The binder covers a mixed surface on proteasome assembly chaperone 3 from Euthyneura: acidic strands and loops lie beside a helical patch of nonpolar side chains and lysines. The binder is an antibody Fv with a heavy chain (HC) and a light chain (LC), each numbered sequentially rather than by an antibody scheme. All structures and binding effects here are model predictions, not experimental findings.

Target sequence: MAAPSDSSSRRSIVPYKQAADEVLGHHTEVVVNKFEDHLFVIVTQYMKIGTVVEVRRELISDEVQGDIPEFSTKVLLGKDEPITHVVAKKIVTEINPPIPVILTLALKDTSLETAEAVIRLIKLCL

Starting binder: VH: EVQLVESGGGLVQPGGSLRLSCAASGFRLRRYPMHWVRQAPGKGLEWVASISADGDSTYYADSVKGRFTISADTSKNTAYLQMNSLRAEDTAVYYCARLYLDYTSESIYFDYWGQGTLVTVSS VL: DIQMTQSPSSLSASVGDRVTITCRASQSNVKQLAWYQQKPGKAPKLLIYSATTLQSGVPSRFSGSRSGTDFTLTISSLQPEDFATYYCQQLDSYPLTFGQGTKVEIK

Modelled complex:
């Protein structure tokens, strides 16, 4: 597993960290940019930005318990498939950030092992 | 207990309109994508429409695109299918179904279905 | 669009028989495949999800498997309550397409 690199120099527009590893035979890269009001997280096995997903913690009414916090997902750009929401929600739930996430996903493999590896790479960059 | 109850089916002439309802209980409609699936008499299942849990995204089968509209009213915990410009080939039992997305196992399936409501489009 | 081609369209079998139903996906990226059982006048009932995982409460005589784009539902020893119509469905991409169905009848 490659160590993350920090590019918070004054020449960067926005500080970011990155990490990479080979996961189930696929070169996997993660880039995390921290903004004041959100995280921007790139996850790719294709060397490109894929589907863009917004993930927010929202309060959702429950008939018994009142408002319950839960992560919600919305595809902003790219192909909206059921698996997209599953993977996005798993990643962000495990990260559990205090601010919304803009997550880009370009995965060849959507297995649980890949998702777990991606989560570990993101955590190195937080 | 999770339940889905469809209503609003009936006999309608070609070119007519009908609105189906899917009343949900035992869960918050806001937390799950909802879907309509239909089955013509003696035929197989056909996915018709979907609405995202937040209500912002909708998807339709090509056979109904432009004629049907899926919607949800979270205050009534009810999903709807507005069917316009109905044709004989729209005759079917219409089921609503809840899509379960299990992010811990990465599993996707319809876990609960309603009983269905019959729509007959005939002169 | 992903087409799901299900075969056979019908079959006749006796109690105790091993029954195999096949569903072929038109694309190799299908992973989220469900199998449903439907009896006349009833809604479909989930048997198997993610191609191979048995739903809670479903008897262990039901199993699912995958080889490439071919998905198989097997009933190891057919019981009287298993005479029904069976459908596969892919849930990877919209439209969320079903196979044409397989009616399992008493021989």
């Amino acid at each position: 597993m490659a160590a993350p690199s920090d590019s918070s120099s004054r020449r960067s527009i926005v500080p970011y960290k990155q990490a990479a590893d080979e996961v189930l035979g696929h070169h996997t890269e993660v880039v995390v940019n921290k903004f004041e009001d959100h995280l921007f997280v790139i996850v790719t096995q294709y060397m490109k930005i894929g589907t863009v997903v917004e993930v927010r913690r929202e309060l959702i009414s429950d008939e018994v318990q009142g408002d319950i916090p839960e992560f919600s997902t919305k595809v902003l750009l790219g192909k909206d498939e059921p698996i997209t929401h599953v993977v996005a929600k798993k990643i962000v739930t495990e990260i559990n950030p205090p601010i919304p996430v803009i997550l880009t996903l370009a995965l060849k493999d959507t297995s649980l092992e890949t998702a777990e590896a991606v989560i570990r790479l993101i955590k190195l960059c937080l | 207990e999770v339940q889905l109850v469809e209503s609003g089916g009936g006999l309608v002439q070609p070119g007519g309109s009908l609105r189906l309802s899917c009343a949900a209980s035992g869960f918050r409609l806001r937390r799950y994508p909802m879907h309509w699936v239909r089955q013509a008499p003696g035929k197989g299942l056909e996915w018709v429409a979907s609405i995202s849990a937040d209500g912002d995204s909708t998807y339709y089968a090509d056979s109904v695109k432009g004629r049907f509209t899926i919607s949800a009213d979270t205050s009534k915990n009810t999903a709807y299918l507005q069917m316009n410009s109905l044709r004989a080939e729209d005759t079917a039992v219409y089921y609503c179904a809840r899509l379960y997305l299990d992010y811990t196992s990465e599993s996707i399936y319809f876990d609960y279905w309603g009983q269905g409501t019959l729509v007959t489009v005939s002169s | 669009d992903i087409q799901m081609t299900q075969s056979p369209s019908s079959l006749s079998a006796s109690v105790g028989d091993r029954v195999t139903i096949t569903c072929r996906a038109s694309q190799s990226n299908v992973k989220q495949l469900a199998w449903y059982q439907q009896k006349p006048g009833k809604a479909p009932k989930l048997l198997i999800y993610s191609a191979t995982t048995l739903q809670s409460g479903v008897p262990s005589r039901f199993s699912g498997s995958r080889s490439g784009t071919d998905f198989t539902l097997t009933i190891s020893s057919l019981q009287p309550e298993d005479f029904a119509t069976y459908y596969c469905q892919q849930l990877d991409s919209y439209p969320l397409t079903f196979g044409q169905g397989t009616k399992v009848e008493i021989k």

At the start, HC CDR1 faces the target from Glu58 to Glu70, HC CDR2 reaches Lys74 and Asp80, and HC CDR3 lies over the helical patch around Val86. LC CDR3 meets target Glu81 and Pro82.

Does changing HC Tyr103 to Glu, in CDR3, improve, impair or maintain binding? The prediction is that it improves. Tyrosine rests against target Val86, Lys89, Lys90 and Thr93, and glutamate keeps these contacts except Thr93. A negative charge plausibly suits the lysines, although no salt bridge appears. This candidate becomes the best design so far.

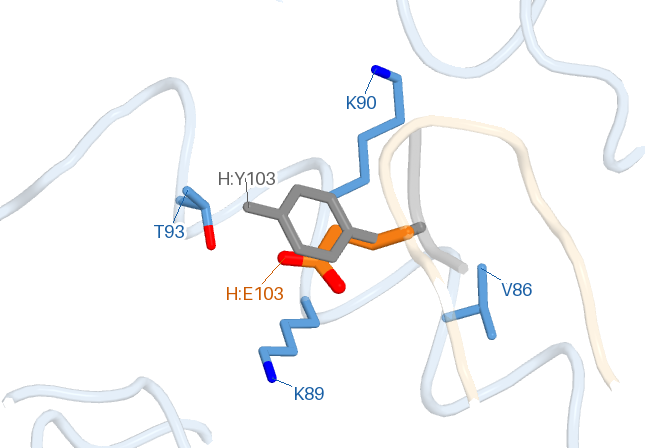
HC Tyr103 to Glu near target Val86, Lys89, Lys90 and Thr93, with the old side chain gray, the new one orange and target residues blue. Throughout, dashed lines are the polar contacts of just the one model drawn; the text follows the consensus of the predictions, so the two can differ.

Could you say whether HC Asp54 to Arg with HC Asp56 to Ser, both in CDR2, raises affinity? No, predicted affinity drops. Asp54 only grazes the target, whereas arginine bridges to target Glu54 and Glu58 but approaches the like charge of target Arg56. Serine gives up the salt bridge to target Lys74, and HC Arg30 leaves target Ile60. Either substitution could be responsible, and neither is kept.

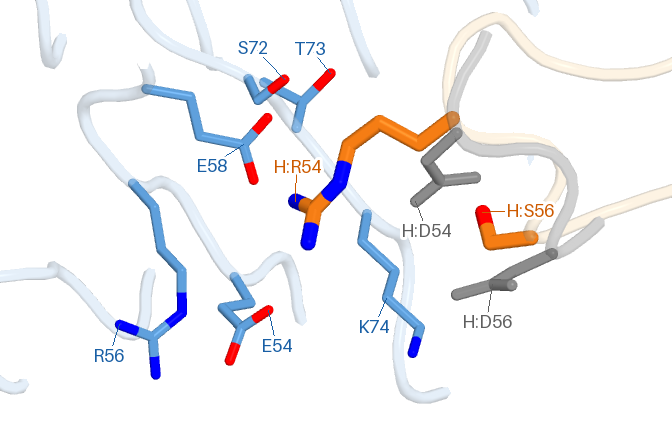
HC Asp54 to Arg and Asp56 to Ser near target Glu54, Arg56, Glu58 and Lys74.

Would swapping in HC Arg31 to Tyr, in CDR1, improve on the best design so far? No, the model predicts a large setback. Tyrosine preserves contact with target Ile60 but loses arginine's salt bridges to Asp62 and Glu70. This acidic area probably favors a positive charge, so arginine stays.

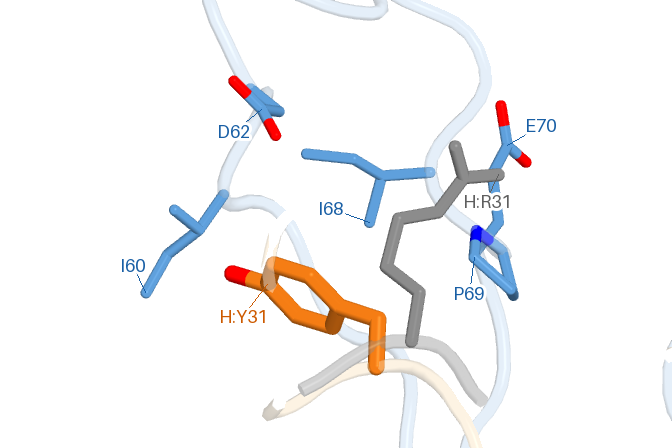
HC Arg31 to Tyr near target Ile60, Asp62 and Glu70.

Does the candidate with HC Glu106 to Met, in CDR3, bind less well? No, it is predicted to bind better. Glutamate touches target Ile83, Val86, Ser111 and Leu112 and hydrogen bonds to the Leu112 backbone. Methionine forgoes that bond and settles among Val86, Val87, Lys90, Leu112 and Ala115. These largely nonpolar surroundings seem to suit a flexible, uncharged side chain, and methionine is carried forward.

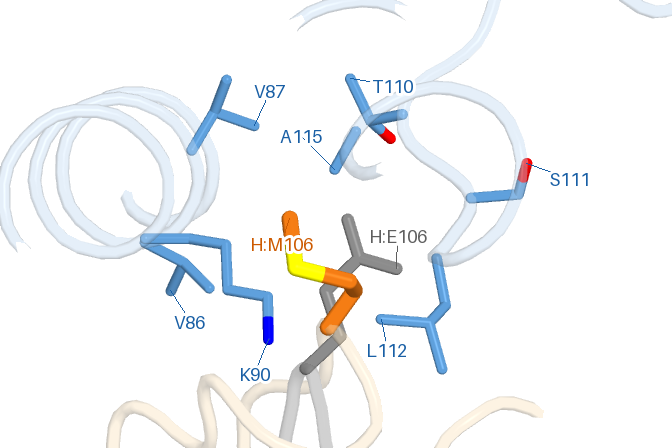
HC Glu106 to Met near target Val86, Val87, Lys90, Leu112 and Ala115.

Should HC Arg30 to Asn with LC Leu91 to Ile count as a gain in binding? No, the pair is expected to lose binding. In HC CDR1, asparagine drops the salt bridge to target Glu58 and only brushes Ile60. In LC CDR3, either side chain hardly reaches target Pro82. The lost bridge is the likelier cause, but the substitutions are not tested separately. Both are set aside.

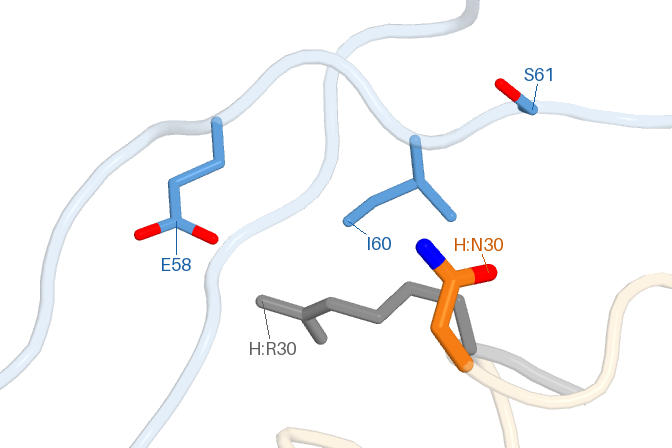
HC Arg30 to Asn near target Glu58, Ile60 and Ser61.

Is HC Leu101 to Val, in CDR3, likely to improve, impair or maintain binding? It is predicted to impair it greatly. Leucine and valine each sit against target Val86, so the contacts do not explain the drop. The shorter, beta-branched valine may fit less snugly or alter the loop. Leucine remains.

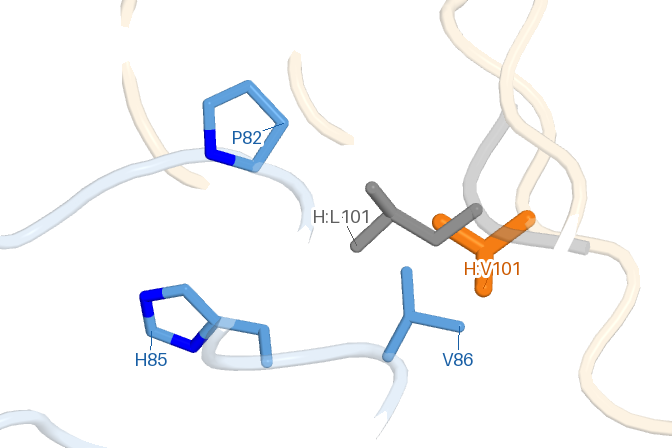
HC Leu101 to Val near target Pro82, His85 and Val86.

Can you tell whether HC Asp54 to Tyr increases affinity? No, computed affinity falls. Aspartate skims target Thr73 and Lys74, while tyrosine leans on Glu58 and Ser72. As in the candidate with arginine here, HC Arg30 loses target Ile60, suggesting that a bulky residue disturbs this neighbor. Aspartate is retained.

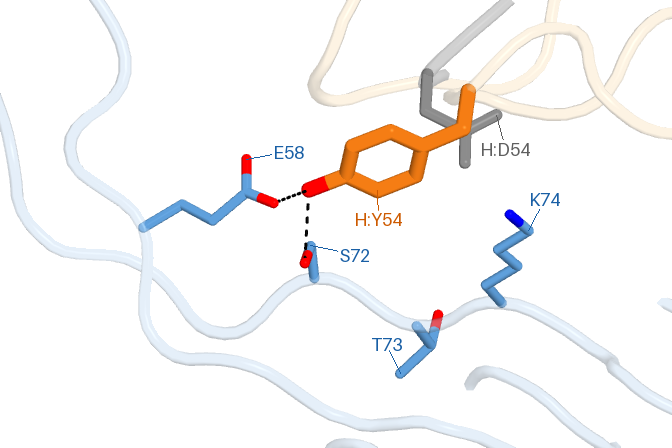
HC Asp54 to Tyr near target Glu58, Ser72, Thr73 and Lys74.

Would HC Tyr59 to Lys, in CDR2, make a better binder? Yes, it is a predicted improvement. A hydrogen bond to target Asp80 becomes a salt bridge, and the complementary charge is a reasonable explanation. HC Ser57 also gains a hydrogen bond to Asp80, and LC Tyr94 engages target Glu81. Lysine joins the best design so far.

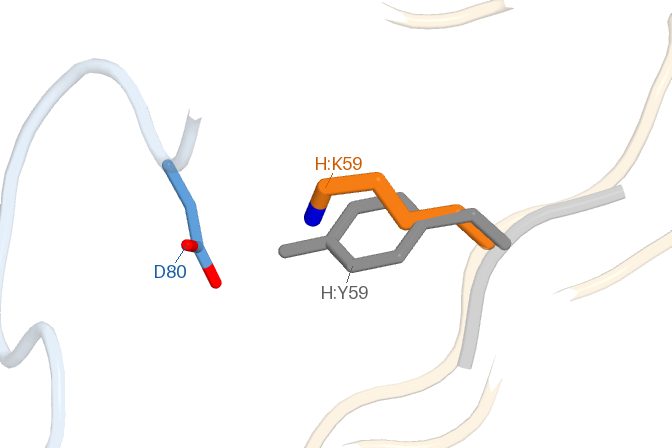
HC Tyr59 to Lys beside target Asp80.

Does HC Leu99 to Tyr, in CDR3, weaken binding? Yes, the candidate is modelled to bind less well. Leucine has no lasting target contact, and tyrosine just reaches Pro82. Elsewhere in the loop, contacts form with target His85, Lys90 and Ser111, while HC Ile108 loses Ile83. These shifts give no clear cause, and the substitution is dropped.

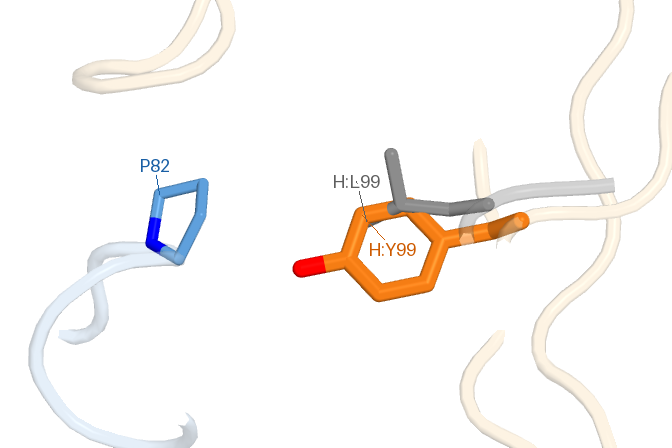
HC Leu99 to Tyr near target Pro82.

Is LC Leu96 to Ile, in CDR3, a gain-of-binding substitution? No, a loss is predicted. Leucine's faint contact with target Pro82 disappears, and HC CDR3 contacts shift just as in the previous candidate. Leucine may help support that loop, though the evidence is indirect. It stays in place.

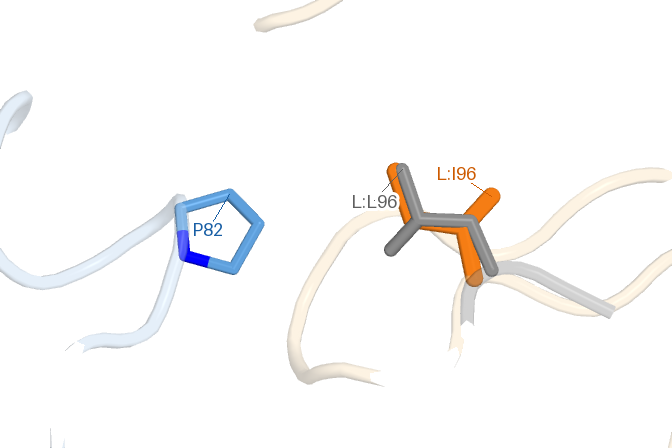
LC Leu96 to Ile near target Pro82.

Do HC Ile108 to Val and LC Asp92 to Thr, one in each CDR3, together improve, impair or maintain binding? They are predicted to improve it. Valine keeps target Pro82 but releases Ile83 and Val86, while HC Met106 gains Ser111 and Ala115. Threonine, like aspartate, only skirts target Glu81 and Pro82, but it removes a negative charge near Glu81. Better loop seating or less repulsion could explain the result, so neither substitution earns the credit alone. Both are kept.

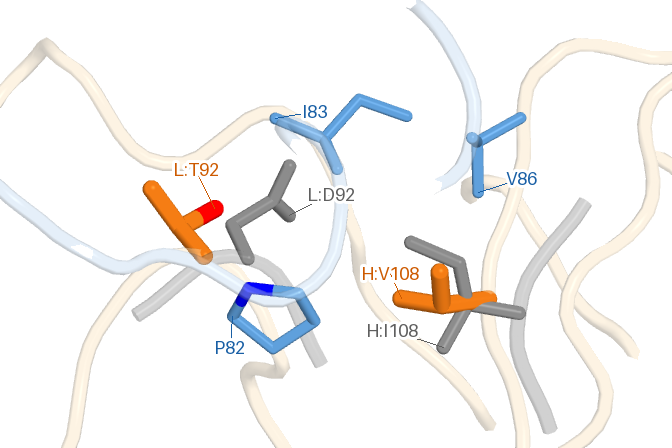
HC Ile108 to Val and LC Asp92 to Thr near target Pro82, Ile83 and Val86.

Could you judge whether HC Arg31 to Lys lifts affinity? No, predicted affinity is about the same. Lysine still lies against target Ile60 and Glu70, though without the salt bridge. Given the tyrosine result, positive charge seems to matter more than that particular bridge. The best design so far keeps arginine.

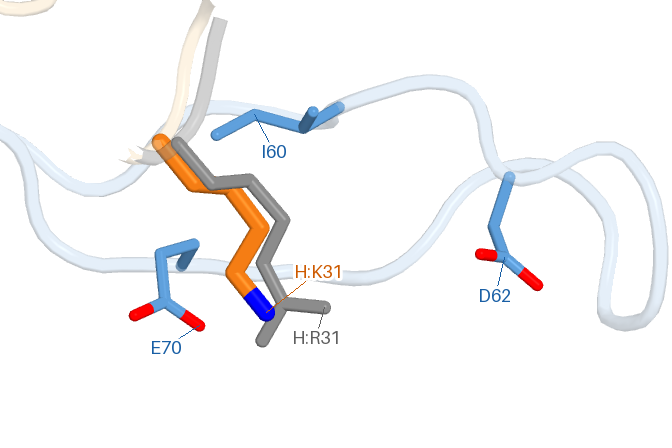
HC Arg31 to Lys near target Ile60, Asp62 and Glu70.

Would adopting HC Gly26 to Ala and HC Arg28 to Glu, both in CDR1, be an advance? No, it is a computed setback. Alanine loses glycine's slight contact with target Glu63. Arginine hydrogen bonds to the target Ser61 backbone and rests on Ser61 and Asp62, whereas glutamate merely brushes Ile60 and Ser61. Repulsion from this acidic loop is plausible, but alanine may also contribute. Neither is adopted.

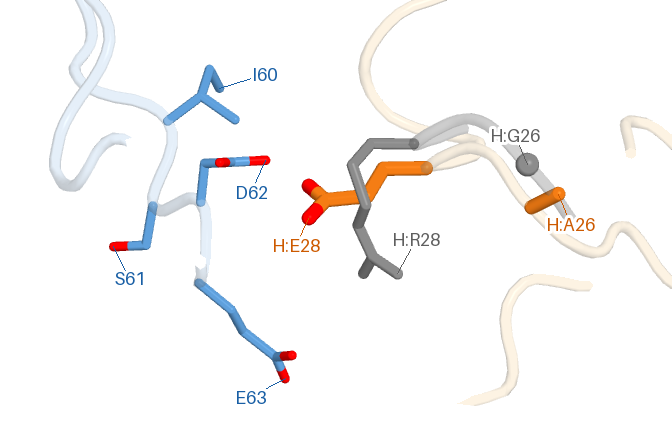
HC Gly26 to Ala and Arg28 to Glu near target Ile60, Ser61, Asp62 and Glu63.

Does the candidate with HC Val108 to Gln bind less well than the best design so far? Yes, it is expected to bind less well. Glutamine keeps target Pro82 and adds a hydrogen bond to the Ile83 backbone. That bond may not repay the cost of placing a longer, polar side chain on a nonpolar spot. Valine stays.

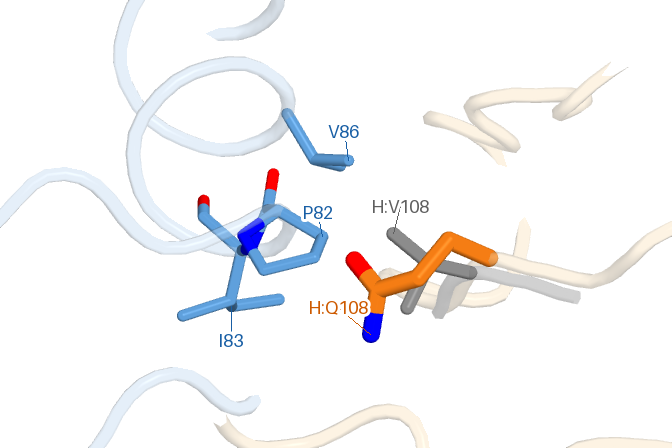
HC Val108 to Gln near target Pro82, Ile83 and Val86.

The best design overall carries HC Tyr59 to Lys, Tyr103 to Glu, Glu106 to Met and Ile108 to Val, plus LC Asp92 to Thr. It is predicted to bind far better than the starting design, and its modelled interface is confident.

Final binder: VH: EVQLVESGGGLVQPGGSLRLSCAASGFRLRRYPMHWVRQAPGKGLEWVASISADGDSTKYADSVKGRFTISADTSKNTAYLQMNSLRAEDTAVYYCARLYLDETSMSVYFDYWGQGTLVTVSS VL: DIQMTQSPSSLSASVGDRVTITCRASQSNVKQLAWYQQKPGKAPKLLIYSATTLQSGVPSRFSGSRSGTDFTLTISSLQPEDFATYYCQQLTSYPLTFGQGTKVEIK

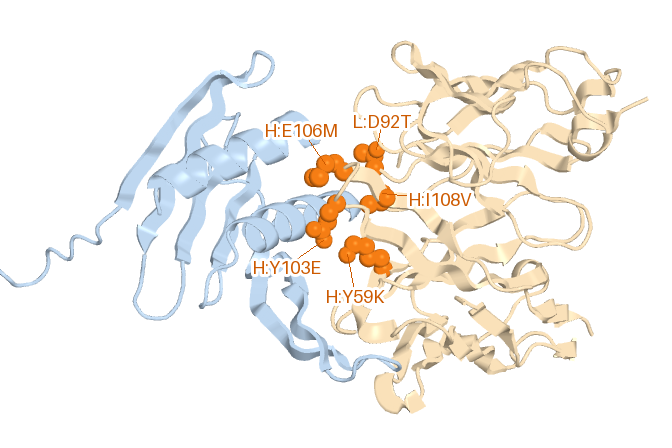
The final complex, with the target pale blue, the binder pale orange and side chains that differ from the start as orange spheres.

The predictions favor matching charge to each part of this target. Positive side chains at HC 28, 30 and 31 face the acidic stretch from Glu58 to Glu70, with arginine or lysine serving at 31. HC Lys59 pairs with target Asp80, HC Asp56 with Lys74, and HC Glu103 lies by Lys89 and Lys90. The support for HC 28, 30 and 56 is less certain, since each changes only alongside another position.

On the helical patch, the predictions favor nonpolar side chains that fit: HC Leu101 on target Val86, HC Met106 between Val87 and Leu112, and HC Val108 on Pro82, the valine tested together with LC Thr92. LC Ser93 and Tyr94 complete the interface at target Glu81 and Pro82. The predictions disfavor removing positive charge from HC CDR1, adding bulk at HC 54 or 99, putting glutamine at HC 108, and replacing HC Leu101 or LC Leu96 with a beta-branched residue, however conservative that looks.